Shaping an antibody Fv against an IS30 family transposase

A lysine in the first turn of a helix, held by two acidic antibody side chains, marked this site on an IS30 family transposase from Microbacteriaceae. The structures were predicted, and every verdict on binding was computed from their interfaces rather than measured.

Target sequence: MIVADYEAGMSAYDLAEKYGHNRGTIMRHLATAGVRSRVAVPTDDEIAHWRELYAQGLGYKTIARRVERNHKTIRKYLTSTA

Starting Fv: VH: QVQLQESGAEVMKPGASVKISCKATGYTFTDYYMEWVKQRPGHGLEWIGEIDPEDGETYYNEKFKGKATFTADTSSNTAYMQLSSLTSEDSAVYYCARFDGDPDYWGQGTTLTVSS VL: DIELTQSPATLSVTPGDSVSLSCRASQSVSNFLHWYQQKSHESPRLLIKYASLLESGIPSRFSGSGSGTDFTLSINSVETEDFGMYFCQQSDGYVHTFGGGTKLEIK

Predicted complex (target, then binder):
Amino acid sequence: MIVADYEAGMSAYDLAEKYGHNRGTIMRHLATAGVRSRVAVPTDDEIAHWRELYAQGLGYKTIARRVERNHKTIRKYLTSTA
Amino acid sequence: QVQLQESGAEVMKPGASVKISCKATGYTFTDYYMEWVKQRPGHGLEWIGEIDPEDGETYYNEKFKGKATFTADTSSNTAYMQLSSLTSEDSAVYYCARFDGDPDYWGQGTTLTVSS
Amino acid sequence: DIELTQSPATLSVTPGDSVSLSCRASQSVSNFLHWYQQKSHESPRLLIKYASLLESGIPSRFSGSGSGTDFTLSINSVETEDFGMYFCQQSDGYVHTFGGGTKLEIK
Repeated sequence: MIVADYEAGMSAYDLAEKYGHNRGTIMRHLATAGVRSRVAVPTDDEIAHWRELYAQGLGYKTIARRVERNHKTIRKYLTSTA
Repeated sequence: QVQLQESGAEVMKPGASVKISCKATGYTFTDYYMEWVKQRPGHGLEWIGEIDPEDGETYYNEKFKGKATFTADTSSNTAYMQLSSLTSEDSAVYYCARFDGDPDYWGQGTTLTVSS
Repeated sequence: DIELTQSPATLSVTPGDSVSLSCRASQSVSNFLHWYQQKSHESPRLLIKYASLLESGIPSRFSGSGSGTDFTLSINSVETEDFGMYFCQQSDGYVHTFGGGTKLEIK
């Protein structure tokens, strides 16, 4: 189950792939179950800031360097991966 | 000043393998992803996938898994695509393109002809 | 895969005409939609990124609009150098996809 797999160490990204849901659905499920995030999940304010930089024409790796985050994280939260 | 220089045209027989190179100049090679795109008349443009030269991680269009293999050499700032088990369906122009949110610079294209 | 449908397939115009090219996505791609021009025997040239941002060095007669599923490339007062193919491309999905293209040709 989603909560059990997460608590066993599976990332929300991996859960999305395993269960066929988008990451947002997985994160809402975990939050509804009262599970605290164990990784540095970006806040809504951080994501909004990244979207502002993106709207200025900055790419994922450029944003990542500026905000000192991993570029794969930037790309994950800016795009709608299935 | 950004330039992607691809290797020259190739004529190959079915069943062979080919390796296309894409040399990057004018920017920091590891600051961008490198994408590969196939163009055939009547089939438009098809995204093959991409490589992150910084760590070698690859993302392939499922259609091209087993057909295409990407590598990158940071000492020479060159990305490579190998195409295996060539058929006439692989005859196309192949582009490399620099990507960080959008593919902004493209190589000149490598024409591959596979004929018996 | 996210399908991009471009229309019309061919657009015949006289220099000086203003035109709009359509790209429709099978699902929302937000603003992760880019426009390219490709002339015969050349590589694609980026015109518009992120639906509406004009790429440096591209003439201001080109503009882009739309978000979600419906996107438009507009050319105000077509010039003779503008004839060629135009492609849209989305980068929101795992697999990046291209539209089938619109050929802009002289009437």

Numbering runs sequentially along each chain, without an antibody scheme. The lysine was target K61, and its partners were heavy-chain D52 and E54. The heavy chain also faced target R65, K72 and R75, while the light chain covered target Y54, G57 and L78 to S80. Each trial was compared with the best design so far, called the reference, and its changes were dropped unless stated otherwise.

Trial 1. Heavy-chain Y32V was paired with light-chain L53I. Y32 had grazed target K61, and L53 had brushed target A55, Q56 and G57. The variant ranked lower than the starting design. It could not be placed reliably on the target, and such faint original contacts did not explain the loss.

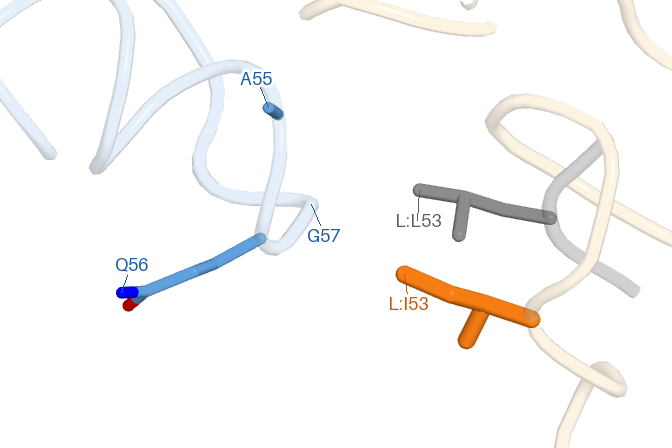
Light-chain L53I near target A55, Q56 and G57, with the old side chain gray, the new one orange and target residues blue. Throughout, dashed lines are the polar contacts of just the one model drawn; the text counts only contacts that most of the models share.

Trial 2. Heavy-chain Y33E/D100T altered two residues beside target K61. Y33 had lain against K61 and hydrogen-bonded to target H71, while D100 had hydrogen-bonded to the backbone of target Y60, K61 and T62 and to the T62 side chain. The pair underperformed in silico, and no dependable complex emerged. Aspartate suits the exposed backbone amides at the start of a helix, and threonine may have matched them poorly, but losing the aromatic ring could also have been responsible.

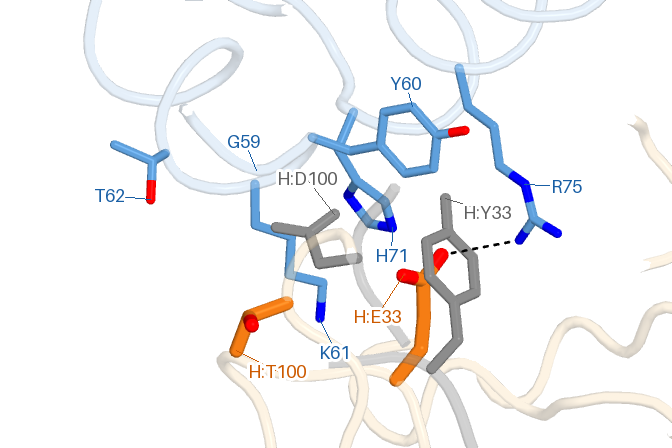
Heavy-chain Y33E/D100T with target Y60, K61, T62 and H71.

Trial 3. Heavy-chain D102P replaced a CDR-H3 residue that had no consistent target contact. It scored above the reference and was kept. Proline made no lasting contact either, but heavy-chain D100 gained a backbone-to-backbone hydrogen bond with target Y60. Heavy-chain Y33 now leaned on Y60 and heavy-chain F99 moved from Y60 to target R75, while some packing on target R65 and L78 disappeared. Proline restricts the backbone, so it probably helped by shaping the loop.

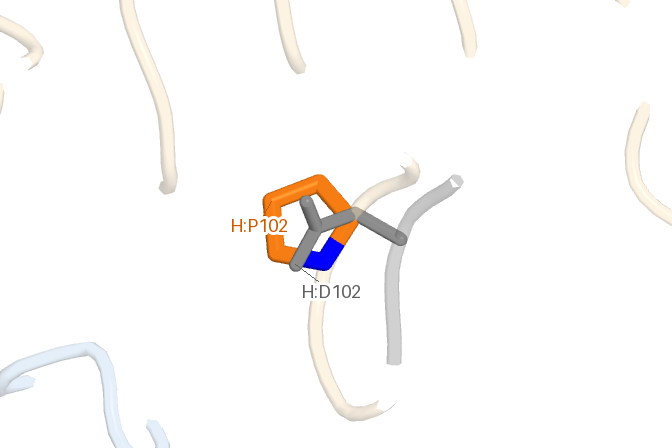
Heavy-chain D102P, with no target residue near enough to draw.

Trial 4. Heavy-chain D52V/D55Q removed two CDR-H2 acids. D52 had formed a salt bridge with target K61 and a hydrogen bond with target H71, and D55 had paired with target K72. This design ranked far lower, and its placement was uncertain. Valine's side chain cannot hydrogen-bond and glutamine has no charge, so the polar network plausibly weakened, though neither change was tested alone.

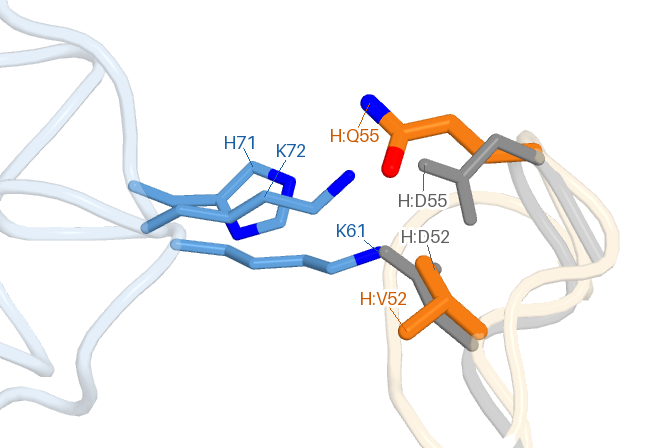
Heavy-chain D52V/D55Q, overlaid on the reference pose, with target K61, H71 and K72.

Trial 5. Heavy-chain D31E/D100Y lengthened the acid paired with target R65 and replaced the one bonded to target Y60, K61 and T62. The result fell far below the reference. No trustworthy pose was found. A bulky tyrosine seemed ill suited to the start of the helix, although this trial could not separate the two changes.

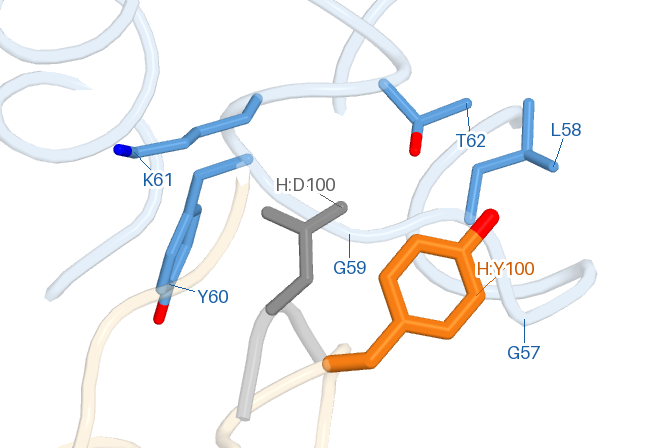
Heavy-chain D100Y, overlaid on the reference pose, with target G57 through T62.

Trial 6. Heavy-chain D55Y exchanged a salt-bridge partner of target K72 for an aromatic residue. It underperformed the reference in silico. The tyrosine only skimmed target H71, suggesting that a large ring found little to pack against and offered nothing in place of the aspartate's polar contact.

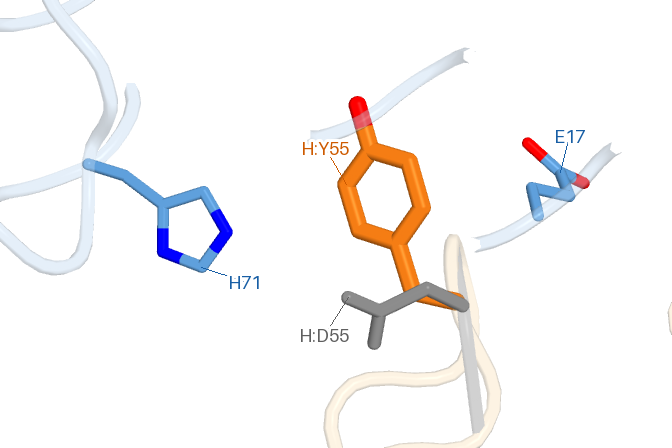
Heavy-chain D55Y with target E17 and H71, the earlier binder overlaid on the new pose.

Trial 7. Heavy-chain D31H came with light-chain Y50F. D31 had formed a salt bridge with target R65, and Y50 had rested on target Y54 and G57. Together they ranked higher, and both were carried forward. H31 packed against R65, F50 added target A55 to the old contacts, and light-chain Y94 reached target T79. Histidine can stack against arginine, and phenylalanine may have suited the small nonpolar patch, but the credit could not be divided.

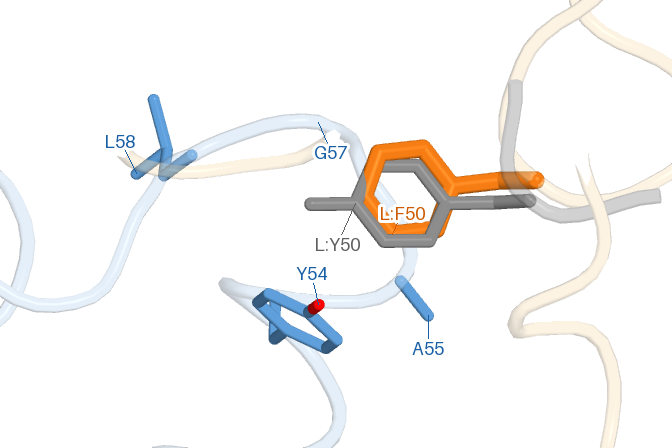
Light-chain Y50F beside target Y54, A55, G57 and L58.

Trial 8. Heavy-chain F99N and light-chain F50L removed two rings, the first from target R75 and the second from target Y54, A55 and G57. The variant scored far below the reference. N99 had no stable partner, and L50 kept Y54 and A55 but lost G57. Heavy-chain D100 also lost its backbone-to-backbone bond with target Y60, and light-chain contacts with target R51 vanished. One or both rings probably filled space that smaller side chains could not.

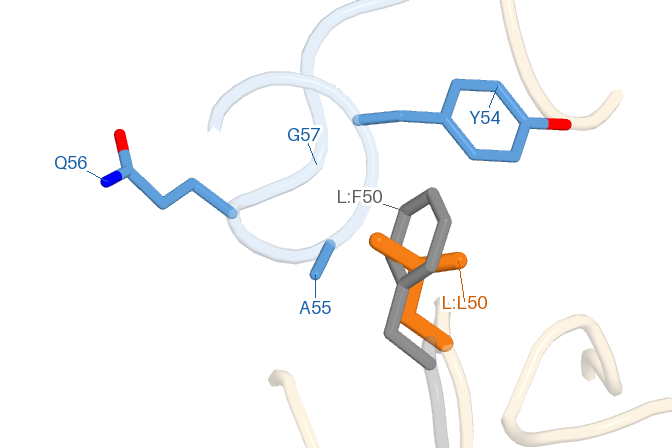
Light-chain F50L beside target Y54, A55, Q56 and G57.

Trial 9. Light-chain S91L replaced a CDR-L3 serine that had hydrogen-bonded to target Y54 and, through its backbone, to target Y60. The design outperformed the reference in silico and took its place. Leucine packed against Y60, and light-chain S28, S30 and F32 gained contacts around target T79 and S80, although a few others, including those with target R51 and A55, were lost. Nonpolar cover for the Y60 ring was apparently worth more than the serine's hydrogen bonds.

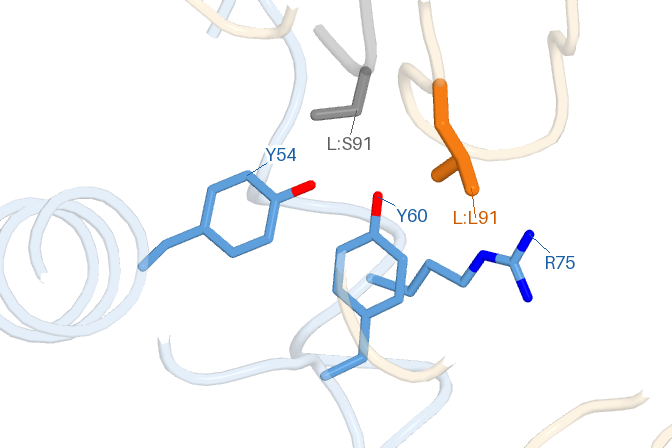
Light-chain S91L among target Y54, Y60 and R75.

Trial 10. Heavy-chain D100Y was made alone, removing the aspartate that had bonded to target Y60, K61 and T62. It ranked far lower and gave no convincing placement. This single change was therefore enough for a large loss, supporting the inference that a compact carboxylate capped the start of the helix in a way tyrosine could not.

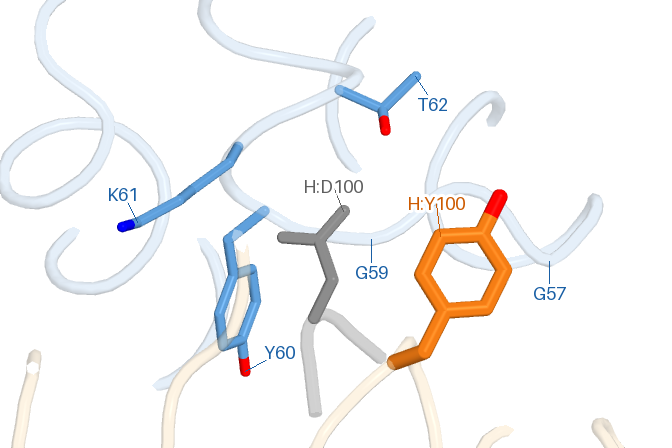
Heavy-chain D100Y with target G59, Y60, K61 and T62.

Trial 11. Heavy-chain H31E accompanied light-chain D92T. H31 had lain against target R65, while D92 had touched target T79 and hydrogen-bonded to both the backbone and side chain of target S80. The combination scored below the reference. E31 only grazed target K61 and R65, T92 only brushed target L78 and T79, and nearby CDR-L1 contacts fell away. The light chain may have lost its hold on S80, and the added negative charge formed no salt bridge to compensate.

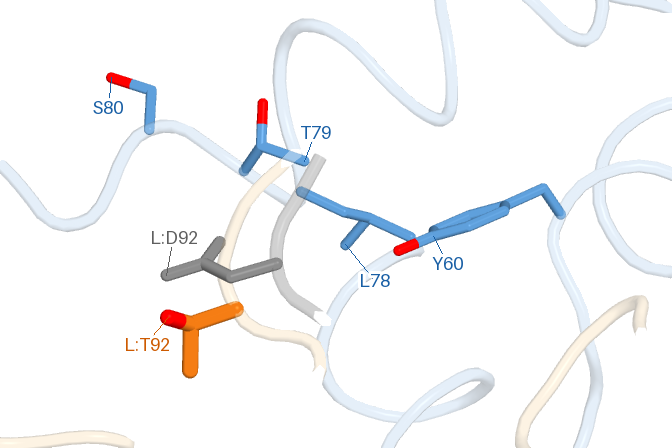
Light-chain D92T with target Y60, L78, T79 and S80.

Trial 12. Heavy-chain Y33K/E57S replaced the ring nestled among target Y60, K61 and H71 and an acid paired with target K72. In silico, it underperformed by a wide margin. The pose was unresolved, but adding a positive charge and removing a negative one likely opposed this basic surface, on top of the lost aromatic packing.

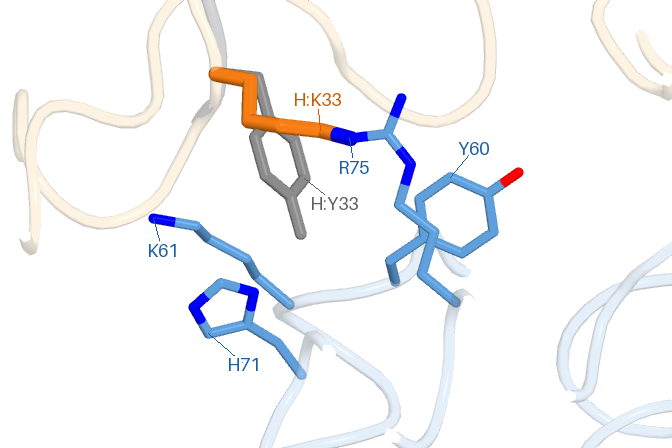
Heavy-chain Y33K, overlaid on the reference pose, with target Y60, K61, H71 and R75.

Trial 13. Light-chain F32M/Y94F changed one ring spanning target Y54, T79 and S80 and another resting on target R75. The variant ranked lower. F94 still met R75, whereas M32 retained only S80, and light-chain S28 and S30 lost their contacts with that serine. This pattern pointed toward the missing ring at position 32, without isolating it.

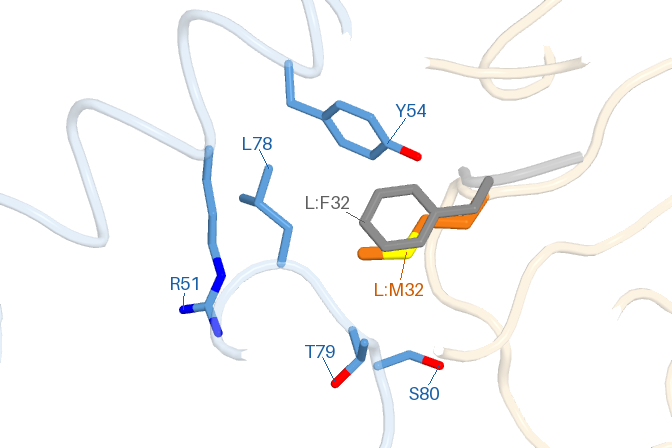
Light-chain F32M with target R51, Y54, T79 and S80.

Trial 14. Heavy-chain D52S shortened and neutralized the residue linking target K61 and H71. It scored about level with the reference, which was retained. Serine hydrogen-bonded to K61, and heavy-chain D55 left target K72 to bond with H71, while light-chain S28 and S30 let go of target S80. The charge at position 52 thus seemed dispensable when a small polar side chain and a neighbor shared its work.

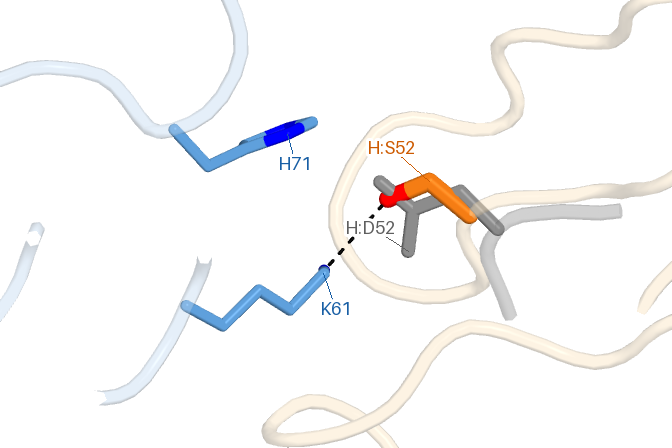
Heavy-chain D52S beside target K61 and H71.

Trial 15. Heavy-chain G101S was combined with light-chain Y94E. G101 had made only glancing contact with target G59 and Y60, and Y94 had packed against target R75. The pair ranked far lower. S101 hydrogen-bonded to target Y54 and pressed against Y54 and Y60, but E94 found no steady partner. Heavy-chain F99 shifted from R75 to Y60, and CDR-L1 contacts with target S80 were lost. Uncovering R75 or reshaping CDR-H3 may have outweighed the new contacts.

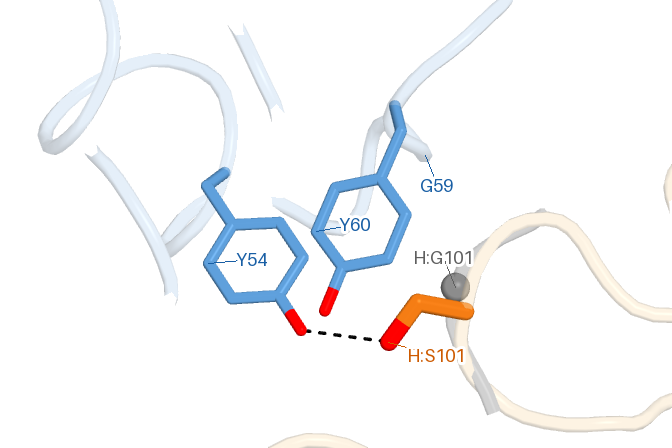
Heavy-chain G101S with target Y54, G59 and Y60.

The best design was that of trial 9, carrying heavy-chain D31H/D102P and light-chain Y50F/S91L. It ranked far higher than the start, and its interface was predicted with moderate confidence.

Final Fv: VH: QVQLQESGAEVMKPGASVKISCKATGYTFTHYYMEWVKQRPGHGLEWIGEIDPEDGETYYNEKFKGKATFTADTSSNTAYMQLSSLTSEDSAVYYCARFDGPPDYWGQGTTLTVSS VL: DIELTQSPATLSVTPGDSVSLSCRASQSVSNFLHWYQQKSHESPRLLIKFASLLESGIPSRFSGSGSGTDFTLSINSVETEDFGMYFCQQLDGYVHTFGGGTKLEIK

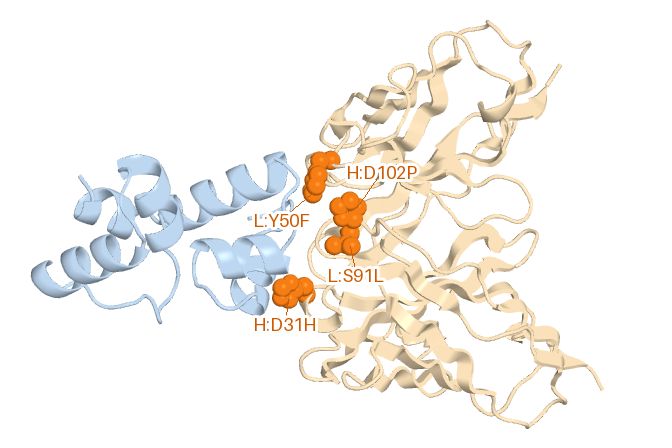
The whole final complex, with the target pale blue, the binder pale orange and side chains that differ from the start as orange spheres.

The predictions favored an aspartate at heavy-chain 100 against the backbone of target Y60 to T62, supported by proline at heavy-chain 102. Around target Y60 they favored nonpolar packing from light-chain L91 and, on evidence from paired changes, the ring of heavy-chain Y33. Target K61, K72 and R75 were matched by an acidic CDR-H2, although serine served about as well at heavy-chain 52.

Paired changes also suggested keeping rings at heavy-chain 99 and light-chain 94 against target R75, phenylalanines at light-chain 32 and 50 around target Y54, histidine at heavy-chain 31 beside target R65, and aspartate at light-chain 92 for target S80. The predictions disfavored tyrosine at heavy-chain 55 or 100, along with combinations that traded interface rings for nonaromatic side chains, stripped several acids from CDR-H2, or brought a lysine toward this already basic site.